The target is a bacterial 2-amino-4-hydroxy-6-hydroxymethyldihydropteridine pyrophosphokinase.

Target sequence: MNRVFVSLGSNIDSERNLREAVRRLAASCRLLAVSPVYETAPVGNTEQPNYLNAAALVETELTAAELKERVLQVIEGELGRVRTEDKNAPRTIDLDIALYGDAVLDLGPRHIPDPDILRYPHVAVPLADLAPRLRHPETGQTLAEIVRGLPDVGLRRRENIHSSGDQTTDKE

Starting binder: RKYGNGGNMTDEELIENSLEASEDLFREAEDAEDLERKYEIPRRYLRALLPDEEAIAELDAMYEEFRR

Modelled complex:
């Protein structure tokens, strides 16, 4: 079993998409924990909805490549539709492997650990909530130490991501 | 056997798996502060996704057992 941290991000129907992504992760992997959800303003544009970001800790027998291809990309496809005229409402979700145990590896253009852990509070803070004492396999810093070194960008913790209005929203 | 296309797992199965996962995390806790973190985060997850009051009560009871 491999312990994997997955970063989640959404800015379209984001509470519903995060809930659905977590449920689908739990159906495909052993879900151990989900972080608090954080809200950030969209970069350079006030017309888009704010992003919601979270992290999930899962266990799986899948390799990083298998997890990405068979689970994460499948969930993104199911929730982030590309069929524009069909129906509809695009549902955007991003699922990335942030950490795969203590491994350092590349999956095509993606590096694991995710370099964004060292760059962006919206990636690092949810991960540190789950495992503040975990050491980054490349820098040796704990996740808590990494968060302290990142700029304050005004992340807001959303205390409630539950159901008001997001059940039965869409079913095709 | 737990794996399937999204949406296959029942709410009861999700709760059971979440409680089992929480127990494993509690066993790994390094100290009381770490144990509390491992309890509080899953507790919010259960309430937000699966607002089952009995599942929350079971998690709370498990935490109190490990806290001793």

Every structure and outcome here comes from a prediction model, with nothing measured in the lab.

## Variant 1: P51G

Consider P51G, which is predicted to hurt binding badly. Binder P51 lies in a loop and makes no steady target contact, yet the glycine variant cannot be placed confidently on the target. Contacts do not explain this; proline may restrain a backbone that glycine leaves too flexible.

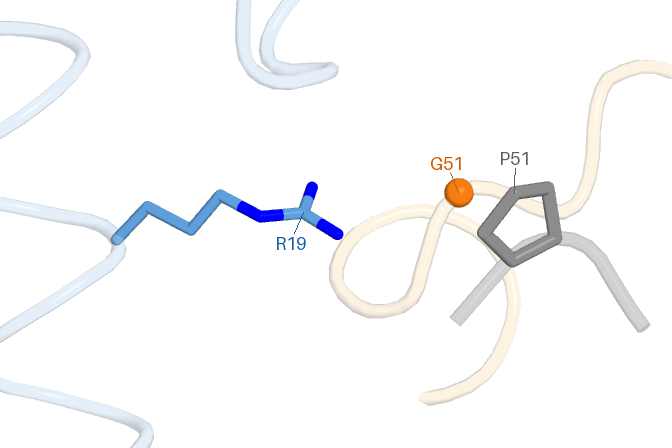
P51G near target R19, with the old side chain gray, the new one orange and target residues blue. Only one of the repeated predictions is pictured each time, with dashes for its possible hydrogen bonds; the description keeps to bonds found in a majority of the models.

## Variant 2: N5F, E20Q, A21P, I41F

Together, N5F, E20Q, A21P and I41F push predicted binding sharply downward, and no reliable complex emerges. In the baseline, binder N5 grazes target A27, E20 makes a backbone hydrogen bond with R30, A21 rests on L32, and I41 meets D129 and L130. Proline could disrupt helix 1 at position 21, though no swap is isolated.

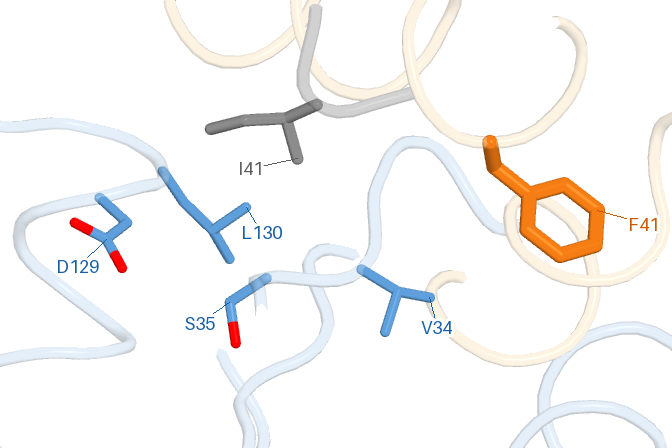
I41F, overlaid on the baseline pose, near target V34, D129 and L130.

## Variant 3: L25A

L25A brings a large decline in predicted affinity. Binder L25, in helix 1, covers target L32, and with alanine the binding position becomes uncertain. The likely reason is that a methyl group is too short to maintain this hydrophobic contact.

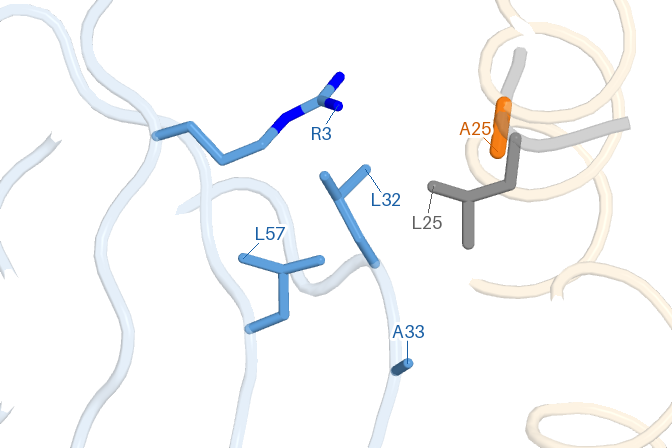
L25A near target R3, L32, A33 and L57.

## Variant 4: N5D, G6V, E33L

By the model's reckoning, the N5D, G6V, E33L variant binds far more weakly than the baseline. It finds no dependable pose. Binder loop residues N5 and G6 only brush target A27, whereas E33 in helix 2 forms a salt bridge with target R133. Leucine cannot supply that charge, which may contribute.

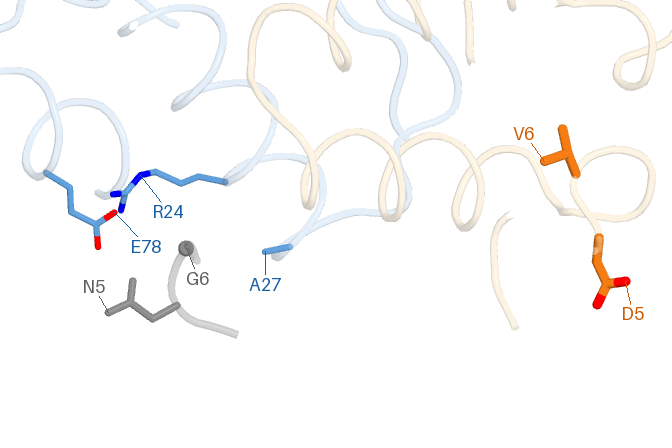
G6V and N5D, overlaid on the baseline pose, near target R24, A27 and E78.

## Variant 5: Y3F, M9R, D34P, R44P

The combination of Y3F, M9R, D34P and R44P appears highly detrimental to predicted binding, leaving the complex unresolved. In the baseline, binder Y3 contacts target C29, M9 covers A26 and A27, D34 skims R133, and R44 sits near the like-charged R157. Two prolines may distort helix 2, and arginine seems a poor partner for the alanines.

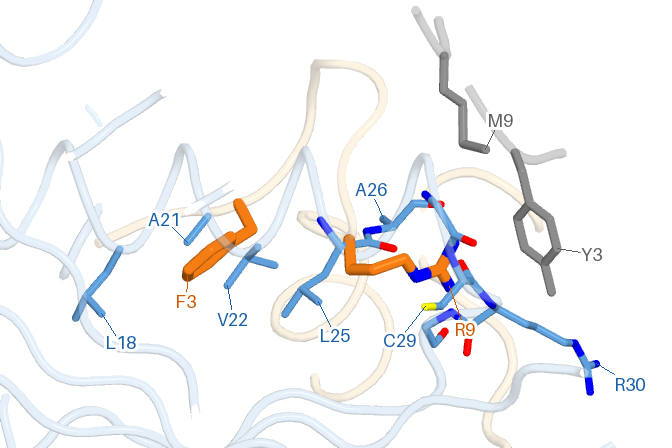
Y3F and M9R, overlaid on the baseline pose, near target A26, C29 and L31.

## Variant 6: D11N, L14I, E30D

D11N, L14I and E30D render the binder less potent in the prediction, with no convincing placement. Binder D11 and L14 in helix 1 both engage target R23, by charge and packing respectively, while loop residue E30 pairs with target R133. Neutralizing D11 or shortening E30 could weaken these attractions.

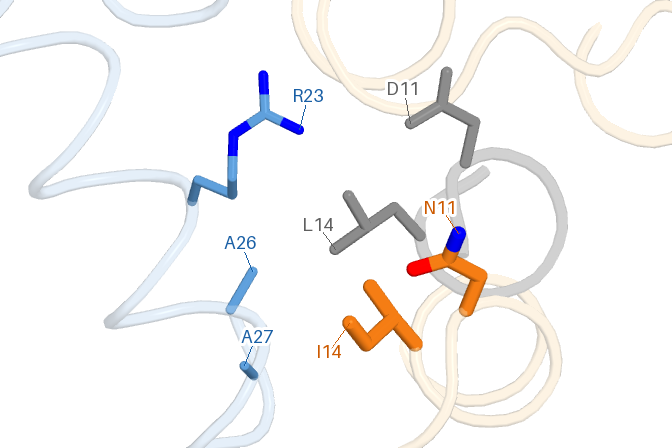
L14I and D11N near target R23, A26 and A27.

## Variant 7: Y3F, N8L, S18I, A48N

Now consider Y3F, N8L, S18I and A48N, which are predicted to help binding greatly. Binder position 8, previously a loop residue without a steady partner, now packs against target R24, whose long side chain offers nonpolar surface. Position 3 moves from target C29 to a glancing contact with A27, and position 18 has no lasting contact before or after. In helix 2, position 48 trades packing on target I161 for light contact with R158, E159 and N160.

Elsewhere, binder R44 gains target P36, while binder L14, Y45 and L49 lose A26, L31 and V22 respectively. Credit cannot be divided among the swaps, and all four enter the baseline.

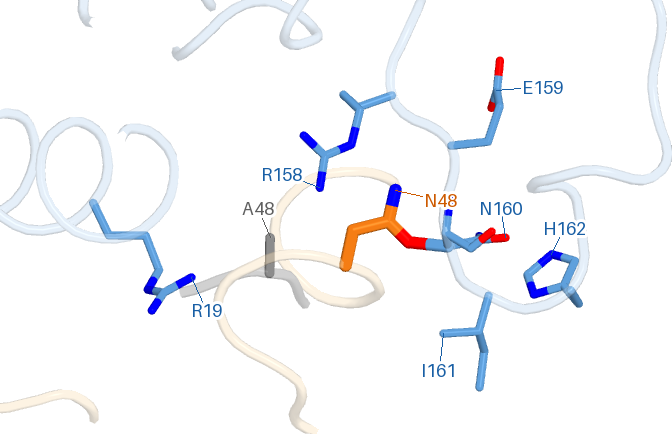
A48N near target R158, E159, N160 and I161.

## Variant 8: E20N, D31L, E33F

E20N, D31L and E33F drive predicted binding steeply down, and the pose is no longer trustworthy. Binder E20 now has only marginal contact with target R30, but D31 and E33 both form salt bridges with target R133. Replacing both acids with hydrophobic residues plausibly leaves that arginine poorly compensated.

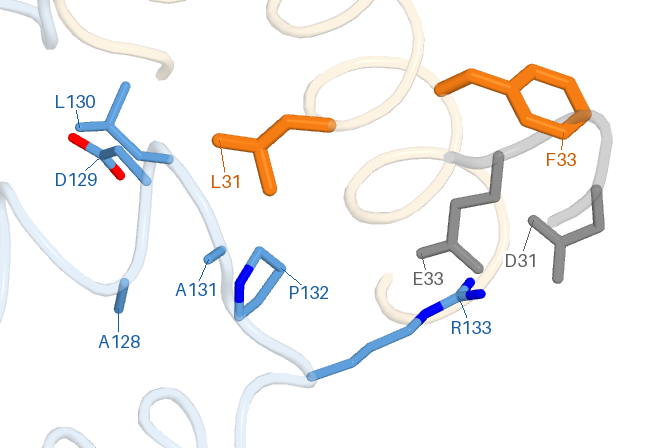
D31L and E33F, overlaid on the baseline pose, near target P132 and R133.

## Variant 9: D11G, D31L, N48K, L49I

With D11G, D31L, N48K and L49I, predicted affinity falls far below the baseline. No pose is reliable. The swaps remove the acids that pair binder positions 11 and 31 with target R23 and R133. Lysine at 48 could also repel target R158, while L49 has only faint contacts with R19 and V37 to lose.

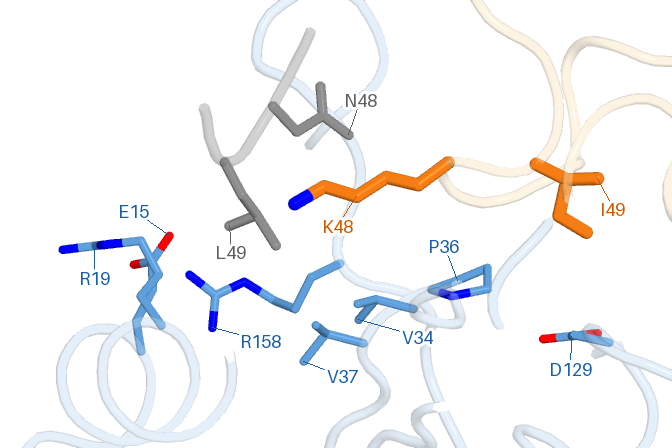
N48K and L49I, overlaid on the baseline pose, near target R19, V37 and R158.

## Variant 10: F3V, G4F, D24Q, I41Y

The model judges the F3V, G4F, D24Q, I41Y variant a much weaker binder. Neither new loop residue holds a target contact. Binder position 24 exchanges its salt bridge with target R30 for hydrogen bonds to R30 and E59, and position 41 shifts from target L130 to P36 and D129. The lost charge or added bulk may outweigh the new contacts.

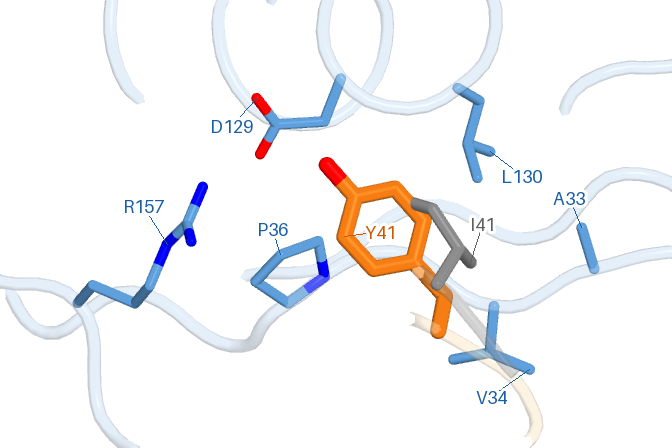
I41Y near target P36, D129 and L130.

## Variant 11: A21M, E28Q, R47A

A21M, E28Q and R47A appear very damaging to computed binding, and the model cannot settle on a pose. Methionine may crowd target L32 where binder A21 fits, and glutamine cannot keep the salt bridge from binder E28 to target R3. Binder R47 has no regular target partner.

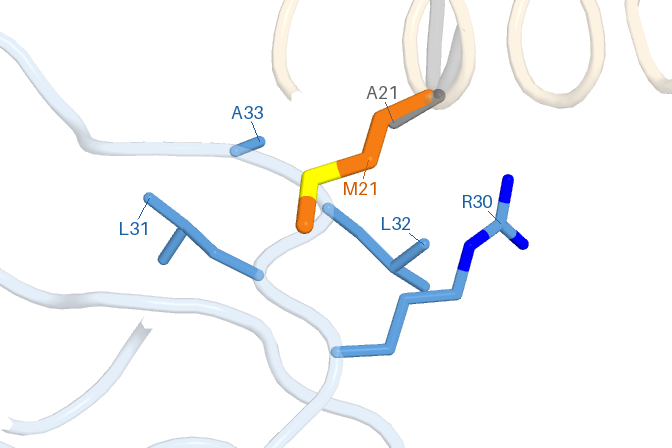
A21M, overlaid on the baseline pose, near target R30, L31 and L32.

## Variant 12: P42Q

P42Q makes the binder more potent in the prediction. Binder P42, in helix 2, has no steady target contact, whereas glutamine hydrogen-bonds to the backbone of target L32. Its amide suits an exposed strand backbone, and removing proline may also steady the helix.

Binder I41 moves from target L130 to P36, L14 and D34 gain packing on R23 and R133, and M9 loses a backbone hydrogen bond with R23. Binder R37 also moves away from the like-charged target R133. Q42 joins the baseline.

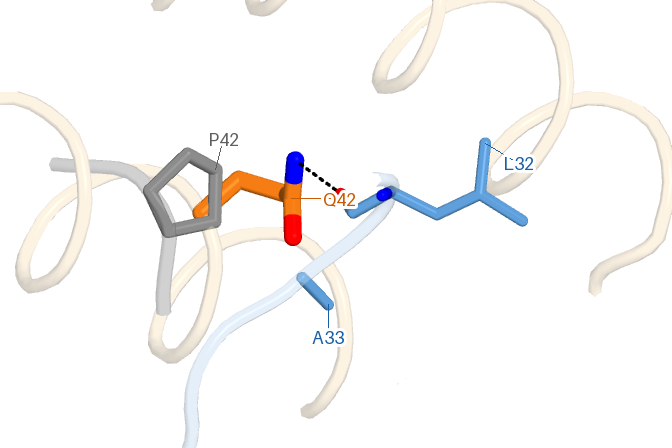
P42Q near target L32 and A33.

## Variant 13: R44D

Take R44D, which is predicted to leave binding essentially unchanged. Binder R44 leans on target P36 and pairs with E159, but lies close to the positive R157. Aspartate gives up the first two contacts and forms a salt bridge with R157. The gains and losses seem to cancel, and the baseline keeps arginine.

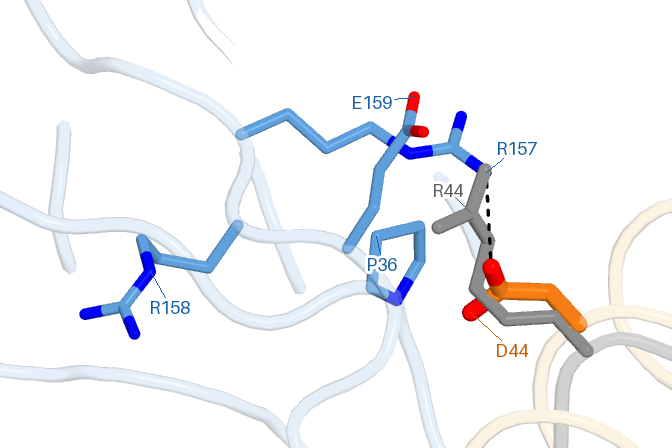
R44D near target P36, R157 and E159.

## Variant 14: A32P, R44D, L49M

A32P, R44D and L49M push predicted binding upward. In helix 2, binder position 49 leaves target V22 for R19 and I161, perhaps because methionine is longer and more flexible. D44 rests on target P36, this time without a salt bridge, and position 32 has no steady contact in either form.

Binder I18 now reaches target L31, Y45 trades L31 and A33 for V22, and M9 regains its hydrogen bond with R23. Since R44D alone is neutral, the gain probably involves one or both of the other swaps. All three are carried forward.

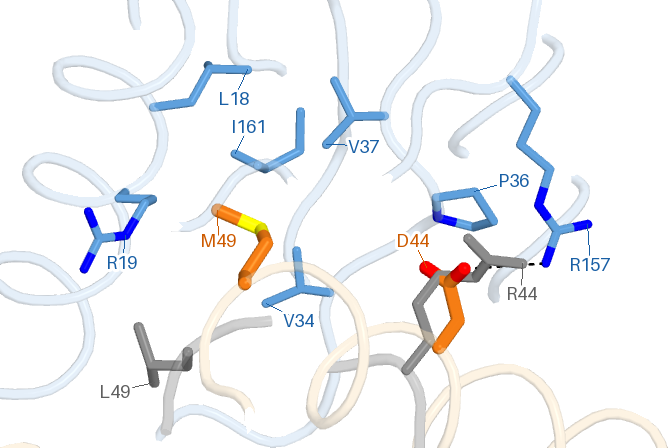
L49M and R44D near target R19, P36, R157 and I161.

## Variant 15: L14V

L14V shows no real departure from the baseline in predicted affinity. Valine keeps binder position 14 against target R23 and adds A26, suggesting that a smaller aliphatic side chain suffices. The baseline retains leucine.

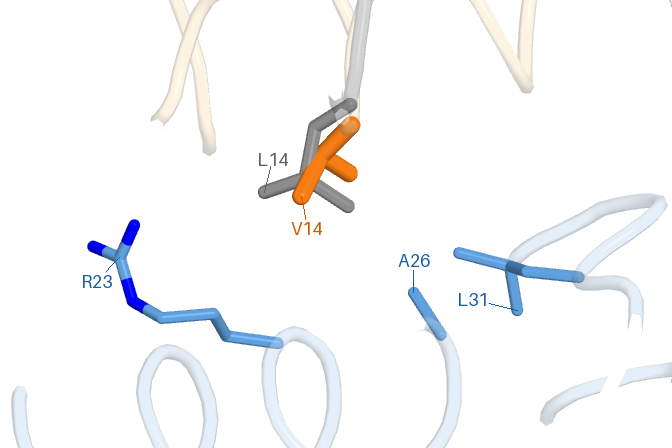
L14V near target R23, A26 and L31.

## Variant 16: R1H, L14I, L25H, E30D

By the model's estimate, the R1H, L14I, L25H, E30D variant binds much more weakly. Binder position 1 remains without a steady partner, I14 contacts target R23 and A26, and D30 preserves the salt bridge with R133. Binder H25 replaces packing on target L32 with a hydrogen bond to its backbone, and M9 loses its bond with R23. Given the L25A result, position 25 is the leading suspect, although it is not isolated here.

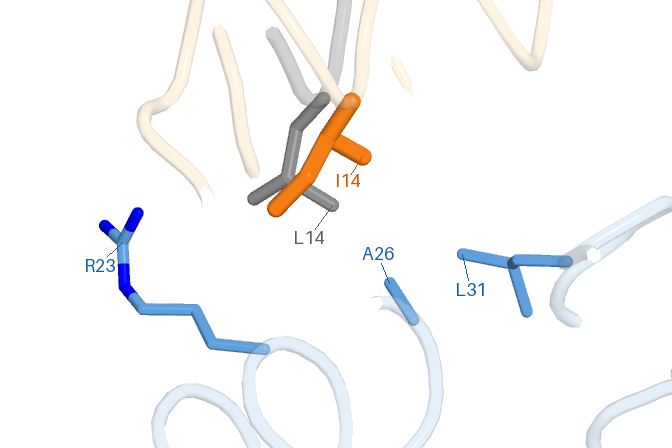
L14I near target R23, A26 and L31.

## The resulting design

Variant 14 is the best design, with a confidently modelled interface and far better predicted binding than the start. It carries Y3F, N8L, S18I, A32P, P42Q, R44D, A48N and L49M. In its model, binder N48 hydrogen-bonds to the target backbone from N160 to H162, and P51 packs against target H162.

Final binder: RKFGNGGLMTDEELIENILEASEDLFREAEDPEDLERKYEIQRDYLRNMLPDEEAIAELDAMYEEFRR

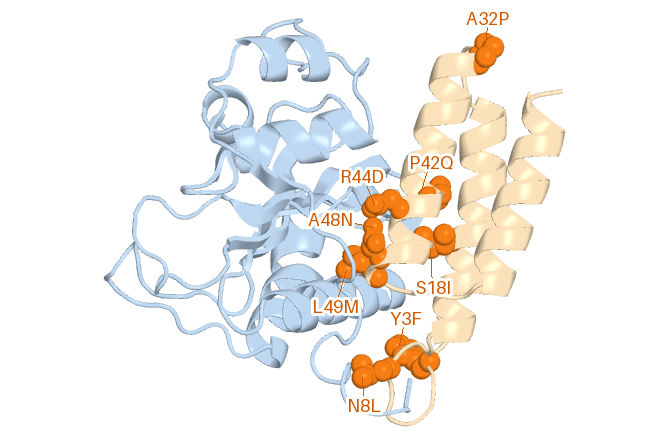
The final complex, with the target pale blue, the binder pale orange and side chains changed from the start as orange spheres.

## What the target wants

The predictions favor a nonpolar center flanked by acids. Single swaps give the firmest support to leucine at binder position 25 against target L32, glutamine at 42 facing that residue's backbone, and proline at 51. Binder L8, M9, I18, A21, I41, Y45 and M49 supply further packing, and N48 offers an amide to the target's backbone.

The favored acids are binder D11 for target R23, D24 for R30, E28 for R3, and E30, D31 and E33 for R133. Every variant that neutralizes any of them fares worse, though always alongside other swaps. Position 44 tolerates arginine or aspartate, and 14 tolerates leucine or valine.

The predictions argue against a small or polar residue at 25, glycine at 51 and, less directly, lost acids or prolines in the middle of either helix.